The binder covers a surface of a Ligilactobacillus salivarius glycosyltransferase that runs from a helix bearing leucine and tyrosine side chains to a group of loops, where a phenylalanine sits among charged residues. The binder is a 63-residue miniprotein: its helix 1 lies against that target helix, helix 2 faces the loops, and helix 3 reaches both.

Target sequence: MLPGIGEKDKLLCIIGSLTEQKNYFFMLEVMENLPDNYHLLCLGEGPLKQEIMNKIQQKKLQKKVHLLGFRKDVARVLKTIDVLVIPSLWEGFGLIAVEAMASQTPVIVSDVPGLAEVVGEAGVKCSVNDVEKFVQAIKKVVSDSEYSHKLTKLSEKQASKYDIRKMTENYLRLYKHLLE

Starting binder: MKTLFEELLETAREIVKDEDPKLKKRLEEVEKDYYSGKISEKTGLINLHQLVEYVIEKRKEQQ

The predicted pose of the binder on its target:
């Protein structure tokens, strides 16, 4: 993982493409409003990579926001972080939220159709682009162990409603249409 | 007879073949790690979905 991260540090994560949909620029605003020991791990690649890097430098977030590229050890990362954040403007797929809940990793998501239903009561839902709500939710999840434990207890039941193999069968039909 | 992983892998390969070479490289790493036993089927499926989702999202933003 990253050198110098210790017990006092809090690890937030976004897993997804570096696109406008995944709302990385909003998360940079959120990170500006969190203490210096909060770190955002960004797992993915995408067309906005350079623009995101430029904005990180402009906002002086180089010590707090880390672009790690594609990672093959996603399941291990989920078990290591304090919270997965999905601040997306919209979602057609909820796979990473399901995987996080199955890993007993707290999730905070935008309150948008699909994603809100996937997490149900097991995830914290915040209005899209509401910086203050996301900041408060993040702080509560990472600092209140009783609250985060309550969420992860609900996560196992919620995740059990979804089957990655069945979801893949459904998505594969849609993906094949892209090739036609 | 193709397994579910094999179907997704081949579909993803076709979707990414004319895209950023990093995507093809990443897909090959997922393939190698799955068949060598380094990652589970679940992890492999998730990684392949991420690659396809990247292309889908890129195309939507270009339209």
């Amino acid at each position: 993982m990253l050198p110098g991260i210790g017990e006092k540090d809090k690890l937030l994560c976004i897993i997804g493409s570096l696109t406008e949909q995944k709302n990385y620029f909003f998360m940079l605003e959120v990170m500006e409003n969190l203490p210096d020991n909060y770190h955002l791990l960004c797992l993915g690649e995408g067309p906005l990579k350079q623009e995101i890097m430029n904005k990180i430098q402009q906002k002086k977030l180089q010590k707090k926001v880390h672009l790690l590229g594609f990672r093959k050890d996603v399941a291990r990362v989920l078990k290591t972080i304090d919270v997965l954040v999905i601040p997306s403007l919209w979602e057609g797929f909820g796979l990473i939220a399901v995987e996080a809940m199955a890993s007993q990793t707290p999730v905070i998501v935008s309150d948008v159709p699909g994603l809100a239903e996937v997490v149900g009561e097991a995830g914290v839902k915040c209005s899209v682009n509401d910086v203050e709500k996301f900041v408060q939710a993040i702080k509560k999840v990472v600092s209140d162990s009783e609250y985060s434990h309550k969420l992860t207890k609900l996560s196992e039941k919620q995740a059990s409603k979804y089957d990655i193999r069945k979801m893949t069968e459904n998505y594969l039909r849609l993906y094949k249409h892209l090739l036609e | 007879m193709k397994t579910l992983f094999e179907e997704l892998l081949e579909t993803a390969r076709e979707i990414v073949k004319d895209e950023d070479p990093k995507l093809k490289k990443r897909l090959e790493e997922v393939e190698k790690d799955y068949y060598s036993g380094k990652i589970s089927e679940k992890t492999g499926l998730i990684n392949l979905h991420q690659l396809v989702e990247y292309v889908i999202e890129k195309r939507k933003e270009q339209q």

All structures and changes in binding described here come from computation, not experiment. Each variant carries replacements in the binder and is compared with the parent sequence, meaning the best design so far.

## Variant 1

L4->Y replaces a helix 1 leucine that rests against target R165, T168 and E169. The variant ranks lower and is dropped. Tyrosine hydrogen-bonds to target E169 but loses T168, suggesting that the ring fits this site poorly.

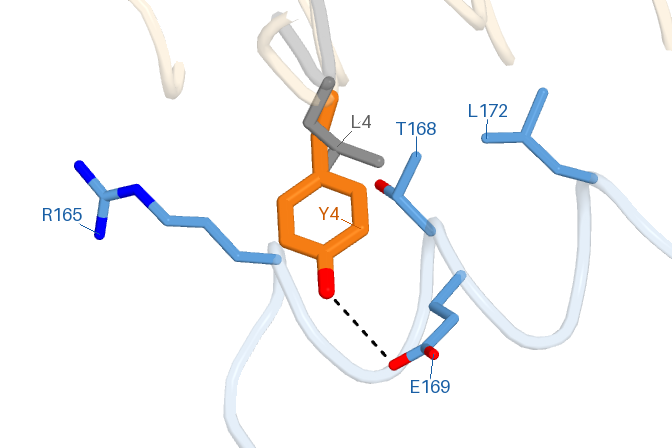
L4->Y, with the old side chain gray, the new one orange, and target R165, T168, E169 and L172 blue. Dashes in these pictures mark polar contacts in a single prediction; the text counts only contacts that most of the models share.

## Variant 2

Y54->A removes a helix 3 ring lying across target S17, E45, G46 and P47. Predicted binding is essentially unchanged, so the parent sequence stays. Alanine only grazes target S17, but a new salt bridge from binder R26 to target E45 may compensate.

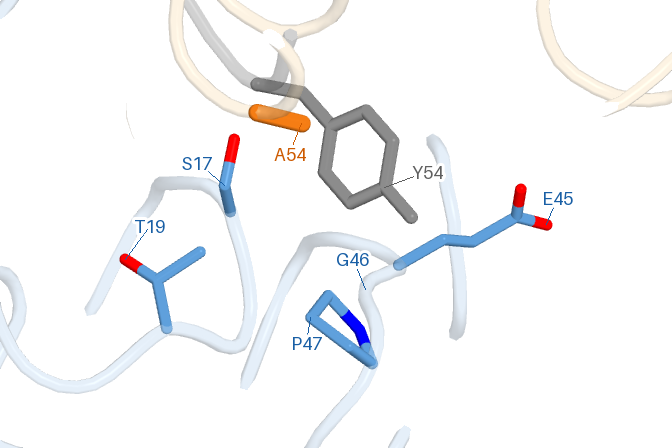
Y54->A beside target S17, E45, G46 and P47.

## Variant 3

L4->F and L8->I alter helix 1 leucines that share target T168, while I46->T and V52->K alter helix 3 contacts with target E99 and Y175. The combination ranks far lower. No reliable bound arrangement emerges, so contacts cannot apportion the blame.

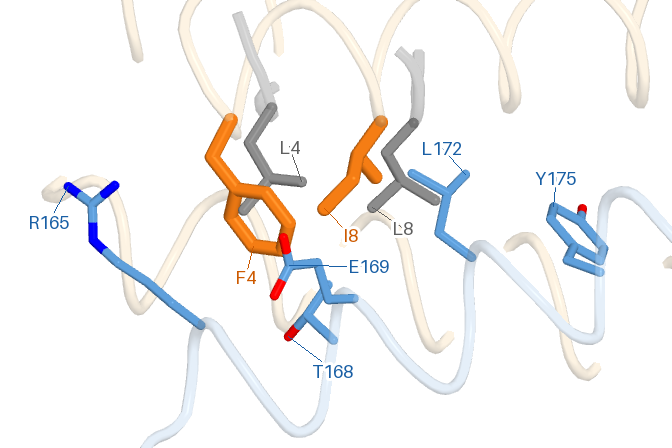
L4->F and L8->I near target T168, L172 and Y175.

## Variant 4

L4->V shortens the side chain against target R165, T168 and E169. In helix 3, K42->G, R59->H and E61->P replace residues touching target I164, L178 (faintly) and T19 to Q21, respectively. The ranking holds roughly steady, and none is kept. Valine retains leucine's partners, whereas the other three make little or no contact, suggesting that their old interactions are dispensable here.

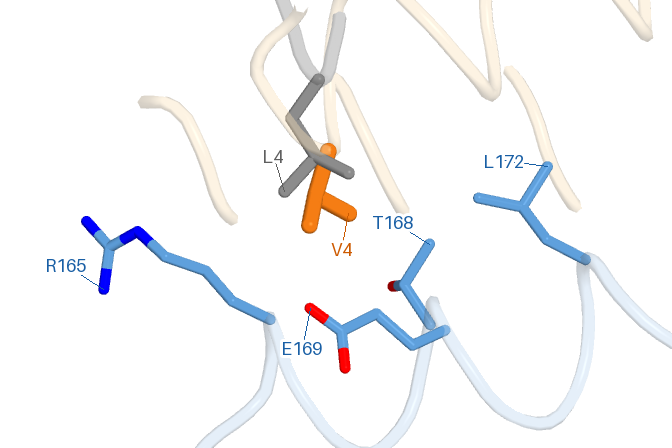
L4->V beside target R165, T168 and E169.

## Variant 5

D33->M replaces a helix 2 salt bridge partner of target K72, V52->F enlarges a contact with target Y175, and E57->H and E61->Q change residues along target T19 to Q21. Together they are predicted to diminish binding. The binder shifts: methionine meets target F70 and phenylalanine keeps Y175, but positions 57 and 61 disengage. Lost polar contacts may contribute.

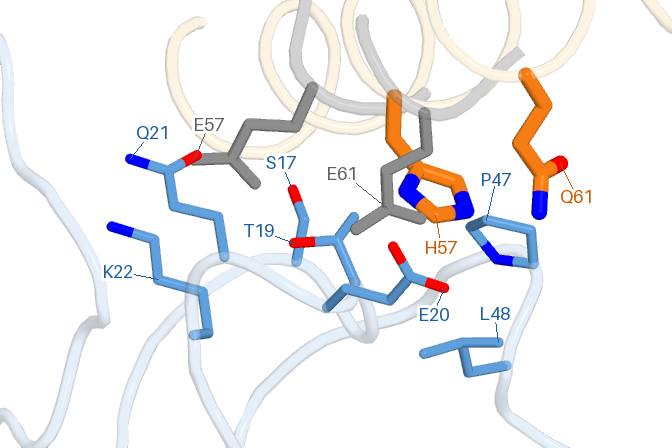
E57->H and E61->Q near target T19, E20 and Q21.

## Variant 6

L4->F alone replaces the leucine against target R165, T168 and E169. It ranks far lower, with no dependable placement on the target, and could by itself account for variant 3. An aromatic ring seems too bulky here; tyrosine's hydrogen bond may soften that penalty.

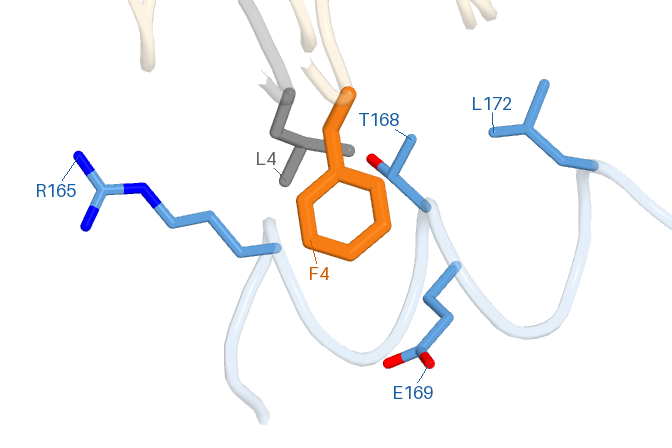
L4->F with target R165, T168 and E169.

## Variant 7

R26->Q changes a helix 2 contact with target F70, R71 and K72. In helix 3, K42->E, N47->L and Q50->M replace residues that touch target I164, touch K72, and brush I15 and V74, respectively. The set is predicted to boost binding and becomes the parent sequence.

Leucine now lies against target F70 and K72, and methionine reaches I15, G16 and F70. Glutamine keeps F70, glutamate keeps I164, and binder E29 gains a salt bridge to target K72. Better burial of the nonpolar surface around F70 is a plausible cause, although no replacement is tested alone.

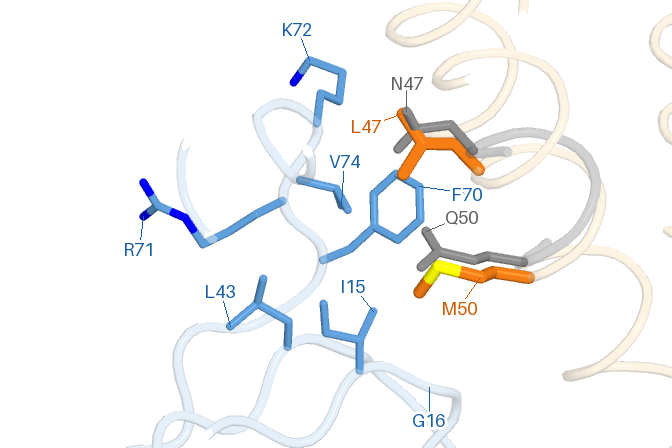
Q50->M and N47->L among target I15, G16, F70 and K72.

## Variant 8

T11->V alters a helix 1 contact with target L172 and Y175, K32->E changes a residue without a stable partner, E42->K restores lysine beside target I164, and Y54->K removes the ring on target E45 to P47. This variant ranks far lower. Valine adds target K176 and binder K42 pairs with target E99, but binder K54 makes scant contact and E29 loses its salt bridge. These changes do not clearly explain so large a drop.

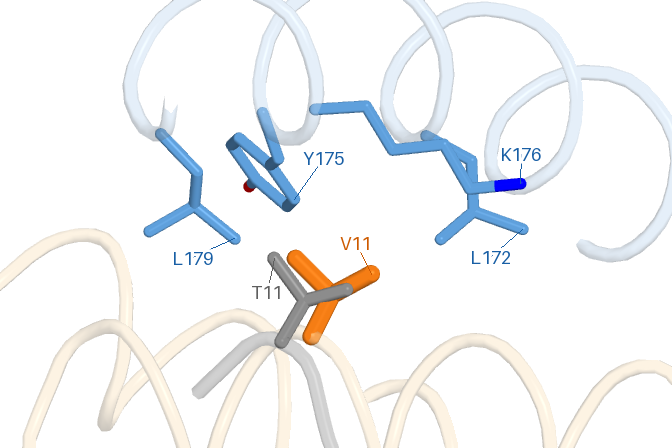
T11->V beside target L172, Y175 and K176.

## Variant 9

L4->M and E41->Q replace neighbors of target R165, E29->Y replaces the partner of target K72, and K22->M changes a residue with no lasting contact. A large loss of binding is predicted, and the binder cannot be placed with confidence. Removing two salt-bridging glutamates may be responsible.

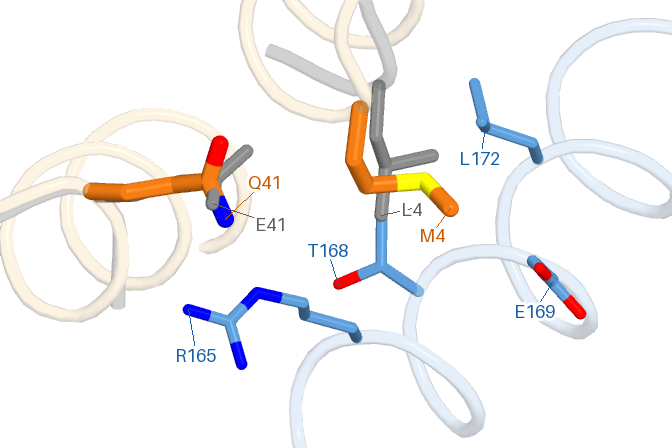
L4->M and E41->Q near target R165, T168 and E169.

## Variant 10

K22->R changes that same unengaged residue, E29->V removes the acid paired with target K72, E57->A removes a hydrogen bond to target W90, and K60->M replaces a lysine skimming W90. The result ranks lower. Valine hardly reaches target K72, alanine retains only T19, and the other two find no stable partner. The missing polar interactions are a likely cost.

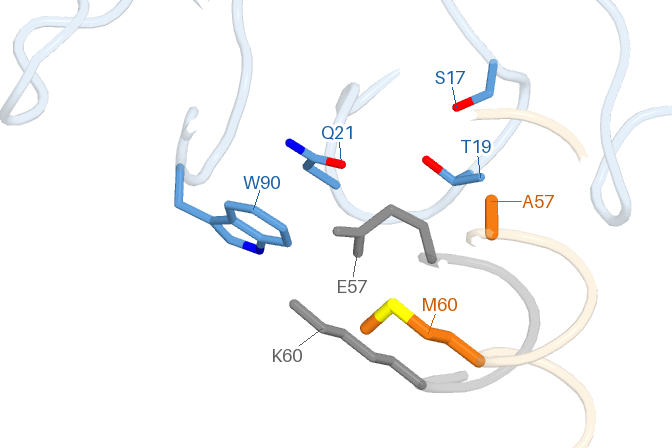
E57->A and K60->M near target T19, Q21 and W90.

## Variant 11

L4->I and E7->Y alter helix 1 contacts, including a salt bridge from binder E7 to target K176. Q26->I replaces a neighbor of target F70, and T43->N a residue grazing target K72, A75 and E99. The four are predicted to diminish binding sharply. Without a trustworthy complex, the cause remains unresolved.

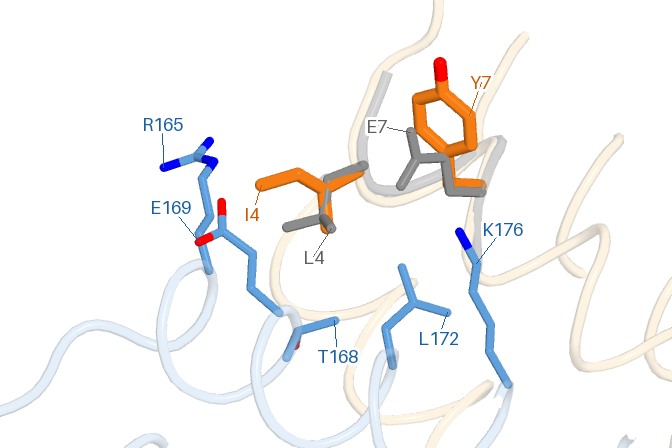
L4->I and E7->Y, laid onto the parent sequence's pose, near target R165, L172 and K176.

## Variant 12

L4->Q changes the leucine beside target R165, L47->Y the one on F70 and K72, Y54->L the ring on target E45 to P47, and K60->Q the lysine near target W90. The variant ranks about level and is not adopted. Binder Q4 hydrogen-bonds to target R165, and binder Y47 to the backbone of target K72, while the new leucine meets target S17 and G46. These gains may offset salt bridges lost by binder E7 and E29.

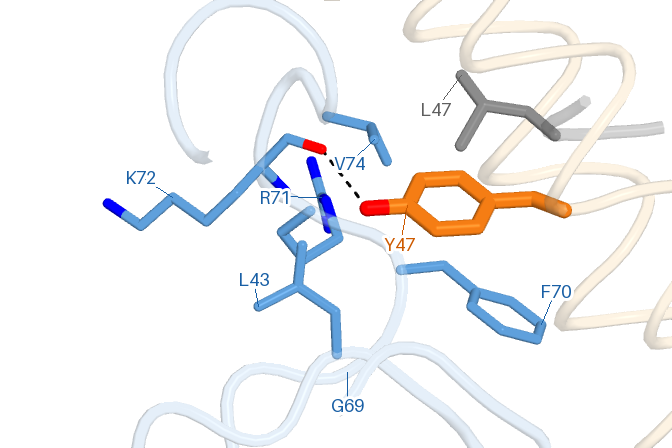
L47->Y among target F70, K72 and V74.

## Variant 13

L4->M and L47->V replace the same two leucines. In helix 3, E53->Y removes polar links to target Q21 and K22, and E61->M a hydrogen bond to the backbone of target E20. Predicted binding diminishes. Binder M4 keeps leucine's partners, tyrosine finds target Y171, and binder M61 meets target P47 and L48, but valine misses target F70. Reduced cover of that ring and lost polar links could both matter.

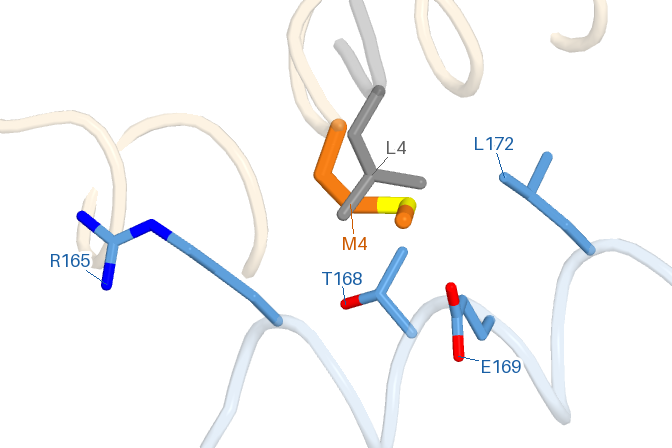
L4->M beside target R165, T168 and E169.

## Variant 14

K22->Y, V30->W, E41->W and M50->F introduce aromatic rings. The old lysine has no stable partner, the valine and methionine touch target F70, and the glutamate pairs with target R165. The variant ranks far lower. Binder W30 still meets target F70, but binder F50 and L47 do not, and binder W41 trades the salt bridge for contact with target I164. The added bulk probably disturbs a close fit.

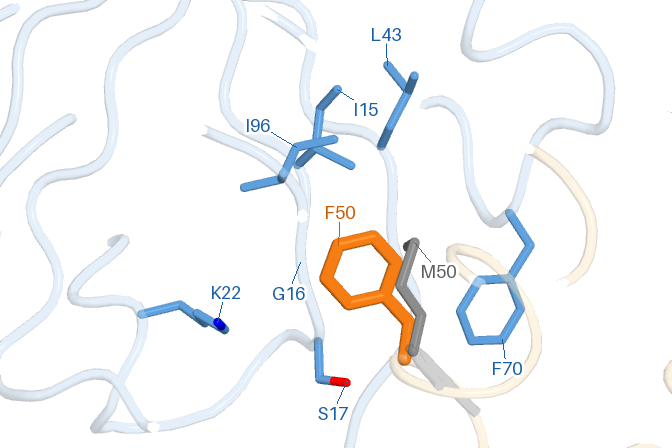
M50->F among target I15, G16, S17 and F70.

## Variant 15

T11->V and V52->L alter neighbors of target Y175, while L47->K and M50->S replace two side chains covering target F70. Binding is predicted to diminish greatly, with no convincing bound arrangement. A charge and a short polar group are plausibly poor partners for the F70 patch.

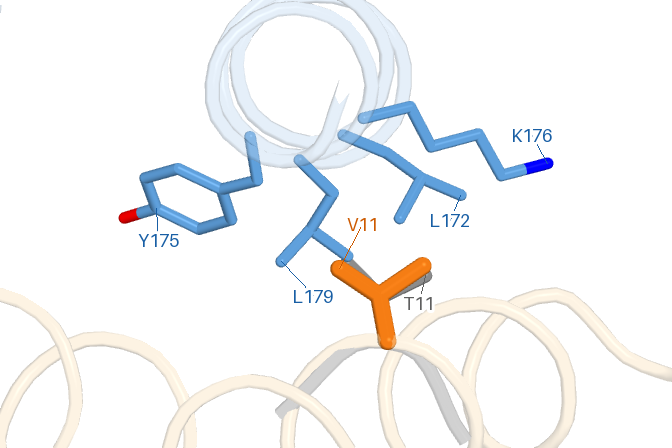
T11->V, laid onto the parent sequence's pose, near target L172 and Y175.

## Variant 16

T43->I replaces a helix 3 threonine that only brushes target K72, A75 and E99. This single replacement ranks higher and is kept. Isoleucine settles against target V74 and E99; binder I46 also gains target L95, and the backbone of binder M50 hydrogen-bonds to target S17. A larger, nonpolar side chain probably fills space that threonine leaves open.

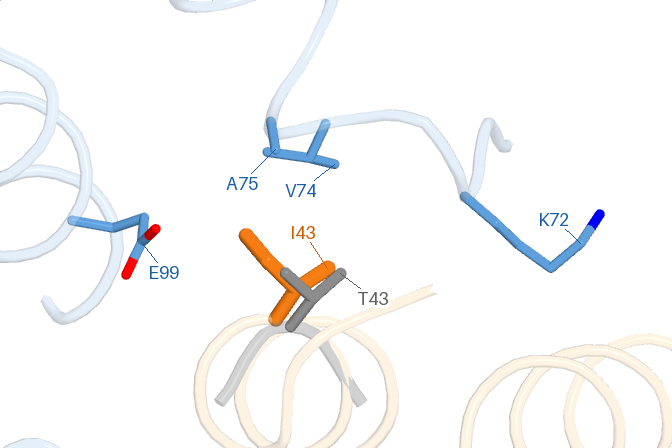
T43->I among target K72, V74, A75 and E99.

## What the target favors

Variant 16 is the best design overall. It carries R26->Q, K42->E, T43->I, N47->L and Q50->M, ranks far higher than the start, and has a confidently predicted interface.

Final binder: MKTLFEELLETAREIVKDEDPKLKKQLEEVEKDYYSGKISEEIGLILLHMLVEYVIEKRKEQQ

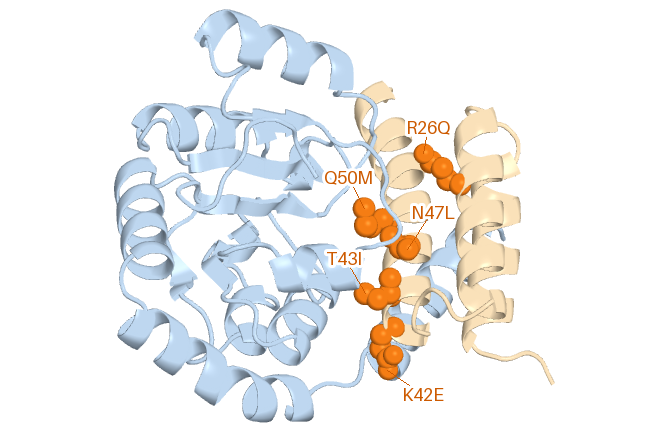
The final complex, with the target pale blue, the binder pale orange, and side chains that differ from the start as orange spheres.

The predictions favor medium-sized nonpolar side chains at binder positions 43, 47 and 50, covering target V74, F70 and I15. Only isoleucine at 43 is supported in isolation, and tyrosine at 47 is tolerated in one combination. Binder L4, L8, T11, I15 and V52 line the target helix, where binder H49 hydrogen-bonds to target Y175. Around these patches, the predictions tentatively favor glutamates at binder 7, 29, 42 and 53, facing target K176, K72, R165 and K22. Binder position 54 appears more forgiving.

The clearest thing to avoid is phenylalanine or tyrosine at binder position 4. The predictions also disfavor combinations that crowd target F70 with large rings, cover it with polar side chains, or strip away several polar contacts without supplying new ones.